The target was the major pilus subunit operon regulatory protein of Escherichia coli.

Target sequence: MSEYMKNEILEFLNRHNGGKTAEIAEALAVTDYQARYYLLLLEKEGMVQRSPLRRGMATYWFLKGEMQAGQNCSSTT

Starting antibody Fv, numbered sequentially along each chain: VH: QITLKESGPTLVKPTQTLTLTCTVSGFSLTDYDVNWIRQPPGKALEWLGVIEFEGEAYYNAAFMSRLTITKDNSKNQVVLTMNNMDPVDTATYYCARILFRDVSPISDYWGQGTLVTVSS VL: DIQMTQSPSSLSASVGDRVTITCKASQDIRYALAWYQQKPGKAPKLLIYDGSKRYTGVPDRFSGSGYGTDFTFTISSLQPEDIATYFCQQYKWFPFTFGQGTKLEIK

Co-folded model of the target and the binder:
């Protein structure tokens, strides 16, 4: 179930080129609270990232974009 | 041994602000969410809100205008503040740890509760 | 808000009896339902979550079933220590809501 939810989020973000917490919650039919919990887990695992946003703007989530986020990203694999 | 314990005043007058502190032990507030639930005498439990391990809070809309939940991770304390208390707010107040089992935010450990009476 | 209607409100049974309690949600909550046990003067204890999964350390005599709106909690063989109030909670939609409880007594 946890893996299912994480995969659904990753698929959503891939399909939509990012998304707000509320949009992801609606698509998964869960609360913003539940969606944010999984997004934070995925961020901790290095699978997604929060975009730094202007004050008062909603948090956007993206798949970890290693080329864009860190031009010099070193692989640890 | 995971424990939670509610503390604060047991008697408040109408219109006053209630402040309750939940002190936790055996786990870190940086790893777990904590929610507040109350039980009026002889009535069903009412969910008040939750504070996340990362610090964002979510509230029951019925209480949102007068309810604030905050925490201090280093002191192992979660704080409930409820303004403009009324006799109908008389209840036993619980804090409870949330454990996520997949998508399910379940309350796996509860404090013993504290009875708050709102009376003139 | 989702109302959780629990029945019966009270129940008397003998040691060894099979006990059944129901909980109905006012709208579809899929599997997002827990059952708690609360003894007098004590905090609730989680027994069942996601409609049917036993929480860690919960005896096998406790079980749950249901999906959507209709949920059932069962004690297969009542023990003296099972005297308590039992209630359900939904966590599908905000605000999370509870049934009013079923007080279980021994005959």
């Amino acid at each position: 179930m946890s893996e299912y939810m994480k995969n659904e989020i990753l698929e959503f973000l891939n399909r939509h080129n990012g998304g707000k917490t509320a949009e992801i919650a609606e698509a998964l039919a869960v609360t913003d609270y539940q969606a944010r919990y999984y997004l934070l887990l995925l961020e901790k695992e290095g699978m997604v990232q929060r975009s730094p946003l202007r004050r008062g703007m909603a948090t956007y989530w993206f798949l970890k974009g290693e080329m864009q986020a860190g031009q010099n990203c070193s692989s640890t694999t | 041994q995971i424990t939670l314990k509610e503390s604060g005043p047991t008697l408040v007058k109408p219109t006053q602000t209630l402040t309750l502190t939940c002190t936790v032990s055996g786990f870190s507030l940086t790893d777990y969410d904590v929610n507040w639930i109350r039980q009026p005498p002889g009535k069903a439990l009412e969910w008040l809100g939750v504070i996340e391990f990362e610090g964002e809070a979510y509230y029951n809309a019925a209480f949102m205008s007068r309810l604030t939940i905050t925490k201090d991770n280093s002191k192992n304390q979660v704080v409930l503040t409820m303004n403009n208390m009324d006799p109908v707010d008389t209840a036993t107040y619980y804090c409870a740890r949330i454990l996520f089992r997949d998508v399910s935010p379940i309350s796996d450990y509860w404090g013993q509760g504290t009875l708050v009476t709102v009376s003139s | 808000d989702i109302q959780m209607t629990q029945s019966p409100s009270s129940l008397s049974a003998s040691v060894g009896d099979r006990v059944t309690i129901t909980c109905k949600a006012s709208q579809d909550i899929r599997y997002a339902l827990a059952w708690y046990q609360q003894k007098p003067g004590k905090a609730p204890k989680l027994l069942i979550y996601d409609g049917s999964k036993r929480y860690t350390g919960v005896p096998d005599r406790f079980s749950g079933s249901g999906y959507g709106t209709d949920f059932t909690f069962t004690i297969s063989s009542l023990q003296p220590e099972d005297i308590a109030t039992y209630f359900c909670q939904q966590y599908k939609w905000f605000p999370f809501t509870f049934g009013q409880g079923t007080k279980l007594e021994i005959k």

All structures and binding effects described here came from computation, not from experiment.

The first step made three heavy-chain mutations: E to D at positions 52 and 54, and E to K at position 56. All three glutamates had formed salt bridges with target R36, and heavy-chain E54 also paired with target R50 while lying near target E43. Predicted affinity increased, and this design became the template. Both aspartates kept their salt bridges, the lysine rested against R36, and heavy-chain T30, D31 and F53 gained contacts with target K44. Shortening residue 54 may have eased repulsion from E43, though no mutation was tested alone.

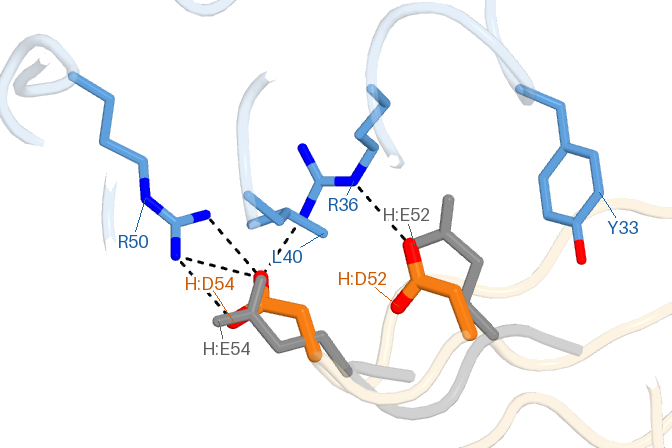
Heavy-chain E to D at positions 52 and 54, with old side chains gray, new ones orange, and target Y33, R36, L40 and R50 blue. Here and below, any dashes link polar atoms that lie close in one sampled model; the text goes by what most predictions agree on, which may be fewer bonds.

Step two paired V to I at heavy-chain position 103 with G to A at light-chain position 51. The valine had touched target M5 and Y38; the glycine had no stable contact. The variant came out behind in the prediction. Isoleucine kept the valine's contacts, so the interface offered no clear explanation.

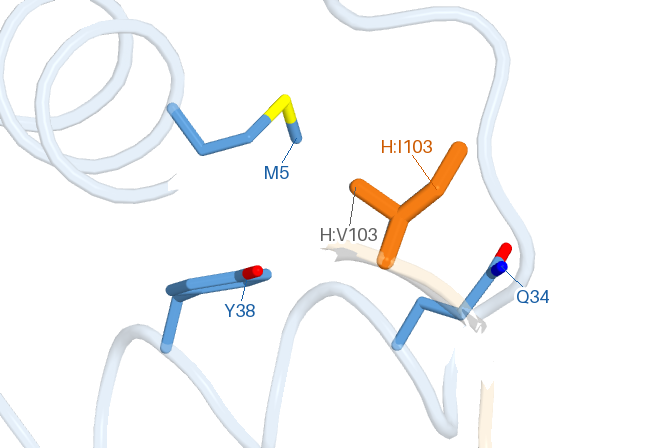
Heavy-chain V to I at position 103, beside target M5, Q34 and Y38.

Next came heavy-chain D to W at positions 52 and 54, and I to A at position 98. Both aspartates had paired with target R36, while the isoleucine grazed target Y33. Predicted affinity decreased sharply, and no reliable complex emerged. Two bulky rings probably fitted poorly where small acids had met arginine.

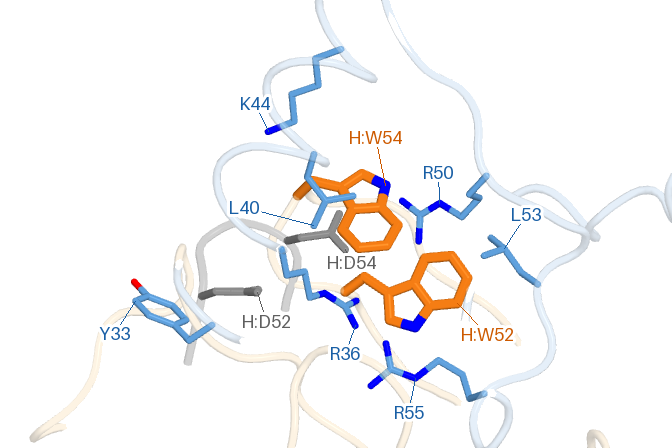
Heavy-chain D to W at positions 52 and 54, with target residues including R36, L40 and R50.

Step four made heavy-chain D to E at position 31, D to Y at position 54 and F to H at position 100. On the target, these had respectively engaged K44, the arginines R36 and R50, and Y33, Q34 and Y37. The design probably came out behind in the prediction. Histidine hydrogen-bonded to Y33, but perhaps could not offset the salt bridges lost at the other two positions.

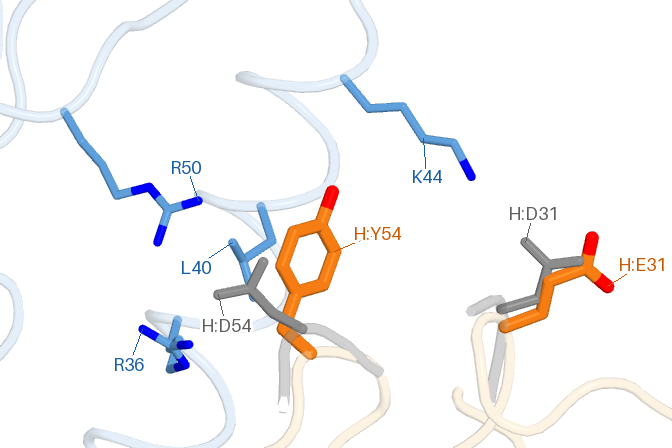
Heavy-chain D to Y at position 54 and D to E at position 31, with target R36, L40, K44 and R50.

Step five combined V to I at heavy-chain position 103, beside target M5 and Y38, with light-chain W to S at position 93 and F to L at position 94. The rings had touched target T31 and Y33, respectively. Predicted affinity held about level, and the template stayed. The smaller light-chain residues only brushed the target, a loss that new hydrogen bonds from heavy-chain D102 may have balanced.

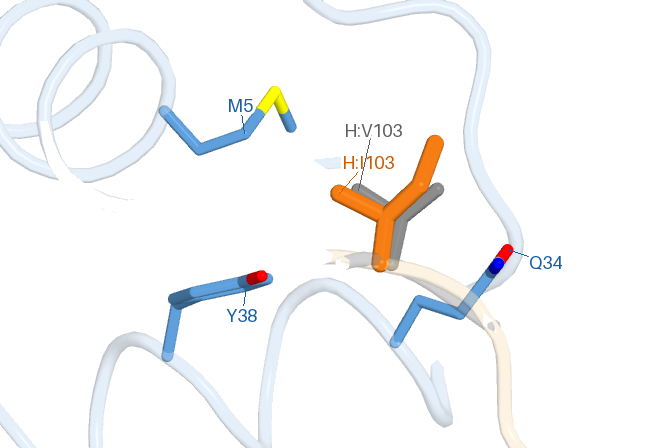
Target M5, Q34 and Y38 around heavy-chain V to I at position 103.

Step six introduced D to Y at heavy-chain position 31, the partner of target K44, and K to W at light-chain position 92, which had skimmed target A29 and T31. The pair came out far behind in the prediction, with no dependable placement. The lost charge pair or the added bulk could have been responsible.

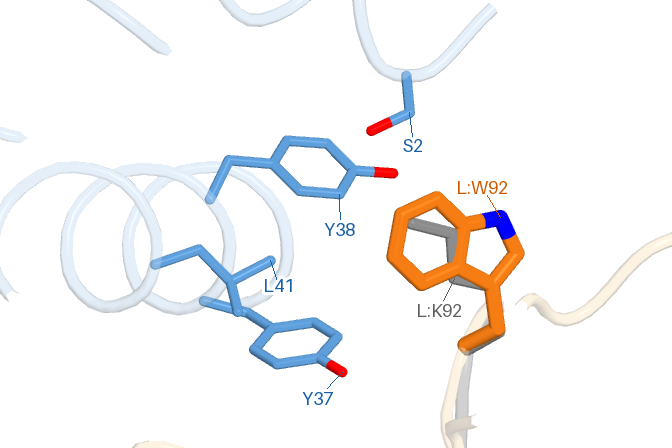
Light-chain K to W at position 92, with the old binder overlaid on the new pose near target S2, Y37, Y38 and L41.

In step seven, heavy-chain V to L at position 50 and P to D at position 105 accompanied light-chain K to S at position 92. Valine and proline had pressed against target Y33, while lysine lightly touched target A29 and T31. A large decrease in predicted affinity followed, and the binding geometry was uncertain. The snug site around Y33 may have tolerated extra charge or volume poorly.

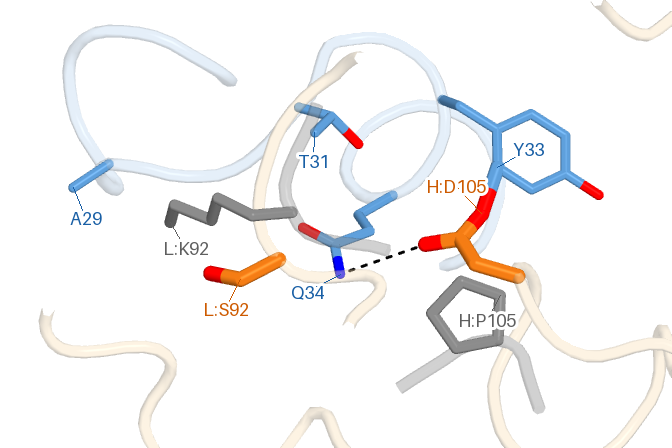
Heavy-chain P to D at position 105 and light-chain K to S at position 92, with target A29, T31, Y33 and Q34.

Step eight made heavy-chain D to Q at position 52, D to M at position 54 and D to W at position 102. The first two had paired with target R36, and the third had contacted target M1 and Y38. This design came out far behind in the prediction. It could not be placed reliably, perhaps partly because R36 had lost both acidic partners.

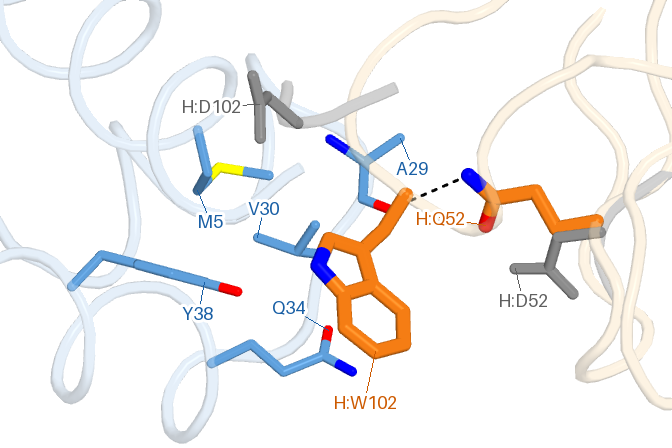
Heavy-chain D to W at position 102 and D to Q at position 52, with the old binder overlaid on the new pose near target M5, Q34 and Y38.

Step nine joined heavy-chain Y to M at position 58 and V to M at position 103 with light-chain R to I at position 30. Tyrosine had lain against target Y33 and valine against target M5 and Y38; arginine had no lasting contact. Predicted affinity decreased greatly. Without a trustworthy structure, disrupted packing was only a plausible cause.

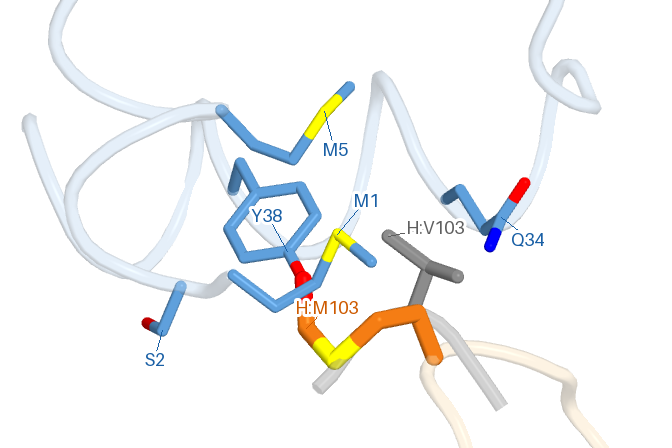
Heavy-chain V to M at position 103, near target M1, M5, Q34 and Y38.

The tenth step tried heavy-chain D to R at position 33, K to W at position 56 and D to I at position 102. On the target, the first had hydrogen-bonded to Y33, the second touched R36, and the third met M1 and Y38. The prediction put the variant far behind and gave no convincing arrangement. Replacing a short acid with a long base beside Y33 may have contributed.

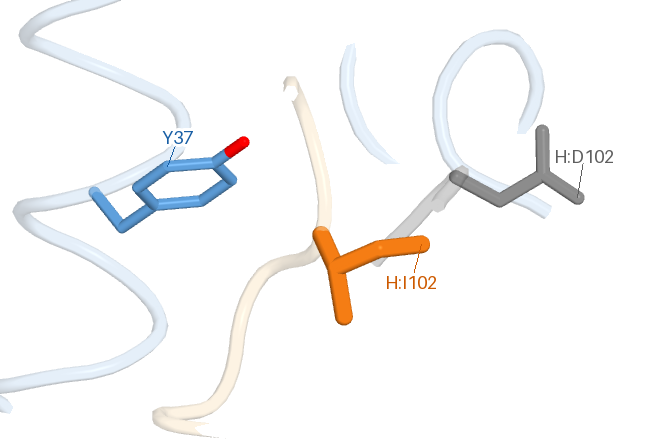
Heavy-chain D to I at position 102, with the old binder overlaid on the new pose near target Y37.

Step eleven made D to G at heavy-chain positions 54 and 102, and F to W at light-chain position 96. The first aspartate had contacted target R36, R50 and L40, the second target M1 and Y38, and the phenylalanine had scarcely reached target Y33. The design came out ahead in the prediction and became the template. Tryptophan now packed against Y33, while heavy-chain G102 kept the backbone hydrogen bond to Y38. Better enclosure of Y33 may have outweighed the lost salt bridges, though the glycines could also have helped.

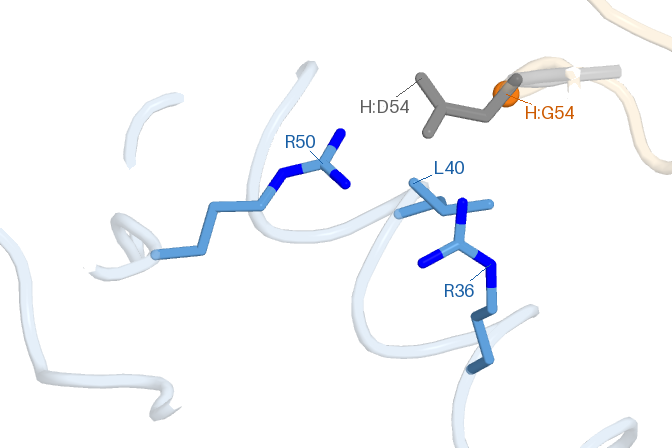
Heavy-chain D to G at position 54, with target R36, L40 and R50.

Step twelve brought heavy-chain D to W at position 31, F to W at position 100 and G to W at position 102. Their target partners had been K44 for aspartate, Y33, Q34 and Y37 for phenylalanine, and Y38 for glycine. Predicted affinity decreased steeply. The tryptophans kept those neighbors and added target L41 and M1, but the K44 salt bridge vanished. That loss, or crowding, may have cost more than the added contacts returned.

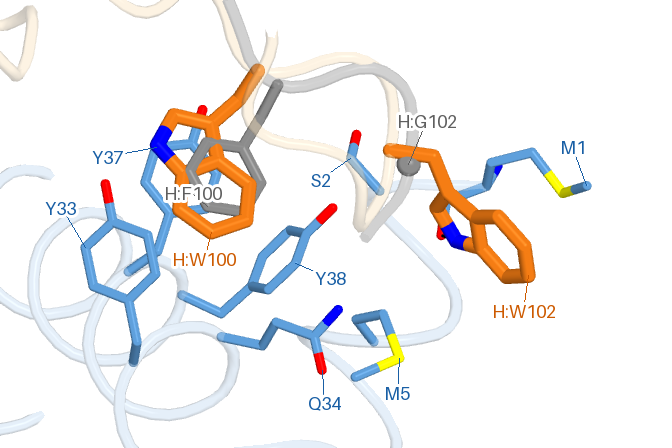
Heavy-chain F to W at position 100 and G to W at position 102, with target M1, Y33, Y37 and Y38.

Step thirteen made heavy-chain F to V at position 53, G to Y at position 54 and V to Q at position 103. On the target, phenylalanine had covered Y37, L40 and L41, glycine had brushed R36 and L40, and valine had met M5 and Q34. The result came out far behind in the prediction, its position unresolved. Shrinking one hydrophobic side chain and making another polar plausibly weakened two patches at once.

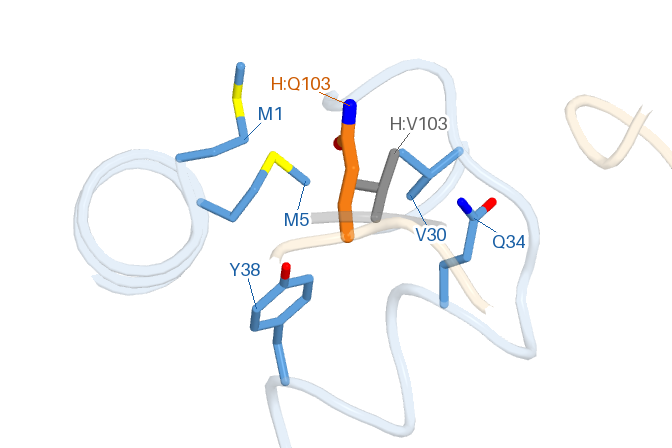
Heavy-chain V to Q at position 103, near target M5, V30, Q34 and Y38.

In step fourteen, heavy-chain A to V at position 57, which had no persistent contact, came with V to I at position 103, beside target M5 and Q34. Predicted affinity increased, and both mutations entered the template. The new valine made no stable contact either, but isoleucine extended its packing to target V30 and Q34. Since this mutation had brought no gain in earlier combinations, any benefit may have depended on the neighboring heavy-chain G102.

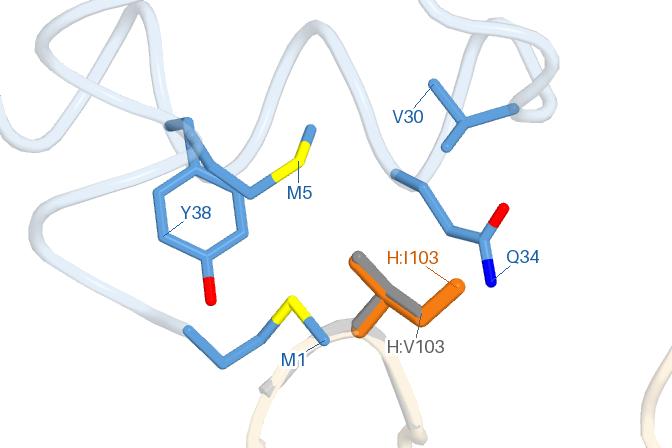
Heavy-chain V to I at position 103, among target M5, V30, Q34 and Y38.

Step fifteen combined heavy-chain D to E at position 31 and G to E at position 54 with light-chain W to S at position 93. On the target, these had respectively paired with K44, grazed R36 and L40, and touched T31. The variant came out behind in the prediction. Heavy-chain E54 regained salt bridges to target R36 and R50 but again approached target E43, and the other two residues lost their contacts. Repulsion and those losses likely outweighed the gain.

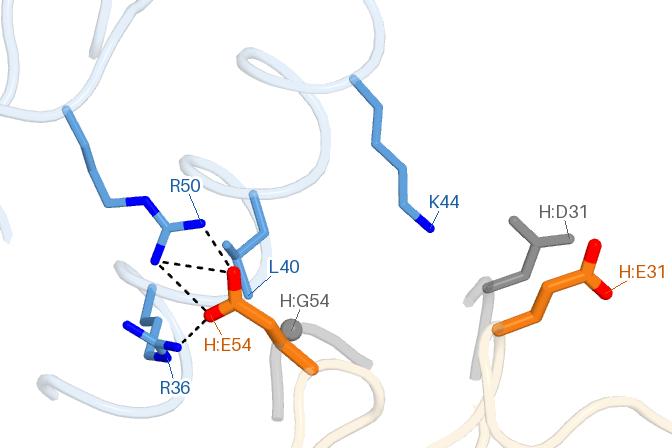
Heavy-chain G to E at position 54 and D to E at position 31, with target R36, L40, K44 and R50.

Step sixteen made heavy-chain V to F at position 50 and G to Y at position 54, plus light-chain F to M at position 94. Valine and phenylalanine had flanked target Y33, and glycine had sat near target R36 and L40. Predicted affinity decreased markedly, leaving no credible complex. The new rings may have lacked room.

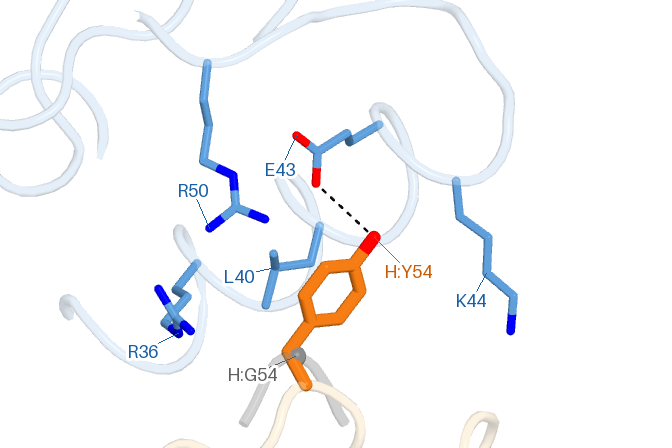
Heavy-chain G to Y at position 54, with target R36, L40, E43, K44 and R50.

Step seventeen tested heavy-chain D to E at position 52, a partner of target R36, and I to W at position 98, at the edge of target Y33. This pair came out far behind in the prediction, without a settled binding mode. Glutamate had been accommodated in the starting design, so crowding by tryptophan seemed the likelier cause.

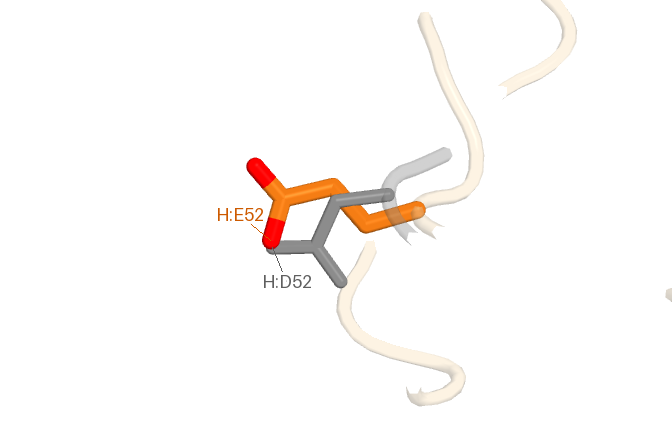
Heavy-chain D to E at position 52, with the old binder overlaid on the new pose.

Step eighteen paired F to W at heavy-chain position 100, against target Y33, Q34 and Y37, with W to A at light-chain position 93, against target T31. Predicted affinity was essentially unchanged, and the template was kept. The new tryptophan preserved all three contacts, while alanine lost T31. Elsewhere, heavy-chain K56 gained target T77, perhaps offsetting reduced packing by heavy-chain D33 and I103.

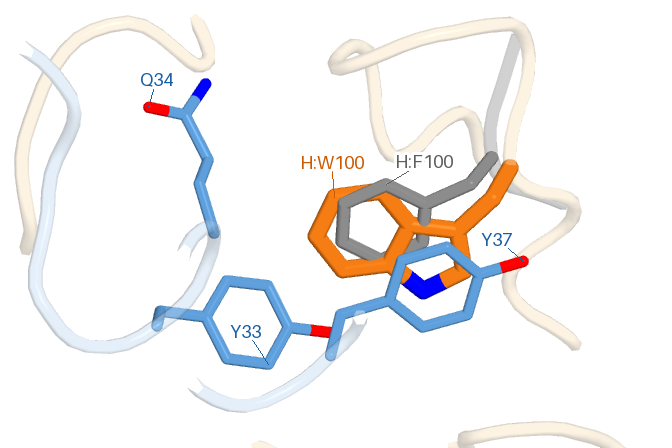
Heavy-chain F to W at position 100, with target Y33, Q34 and Y37.

The best design was the template from step fourteen, which came out far ahead of the start in the prediction and had a confidently modelled interface. Its new residues were heavy-chain D52, G54, K56, V57, G102 and I103, and light-chain W96.

Final sequence: VH: QITLKESGPTLVKPTQTLTLTCTVSGFSLTDYDVNWIRQPPGKALEWLGVIDFGGKVYYNAAFMSRLTITKDNSKNQVVLTMNNMDPVDTATYYCARILFRGISPISDYWGQGTLVTVSS VL: DIQMTQSPSSLSASVGDRVTITCKASQDIRYALAWYQQKPGKAPKLLIYDGSKRYTGVPDRFSGSGYGTDFTFTISSLQPEDIATYFCQQYKWFPWTFGQGTKLEIK

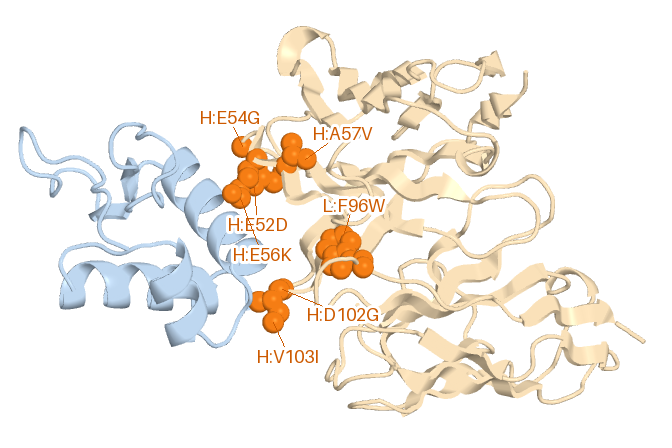
The final complex, with the target pale blue, the binder pale orange and side chains differing from the start as orange spheres.

Overall, the predictions favored enclosing target Y33 with nonpolar and aromatic side chains (heavy-chain V50, Y58, F100 and P105, and light-chain F94 and W96), plus a hydrogen bond from heavy-chain D33. They favored short acids at heavy-chain positions 31 and 52, facing target K44 and R36, and an aromatic ring at heavy-chain position 53 over target Y37, L40 and L41. Glycine suited heavy-chain positions 54 and 102, with a branched hydrophobic residue at 103 against target M5, V30 and Q34. Light-chain W93 appeared more dispensable.

The predictions disfavored combinations that put bulky residues at heavy-chain positions 54 or 102, replaced the aspartates facing target K44 and R36, or crowded target Y33 from heavy-chain positions 50 or 98. Because every step changed several residues, these preferences remained inferences about each position.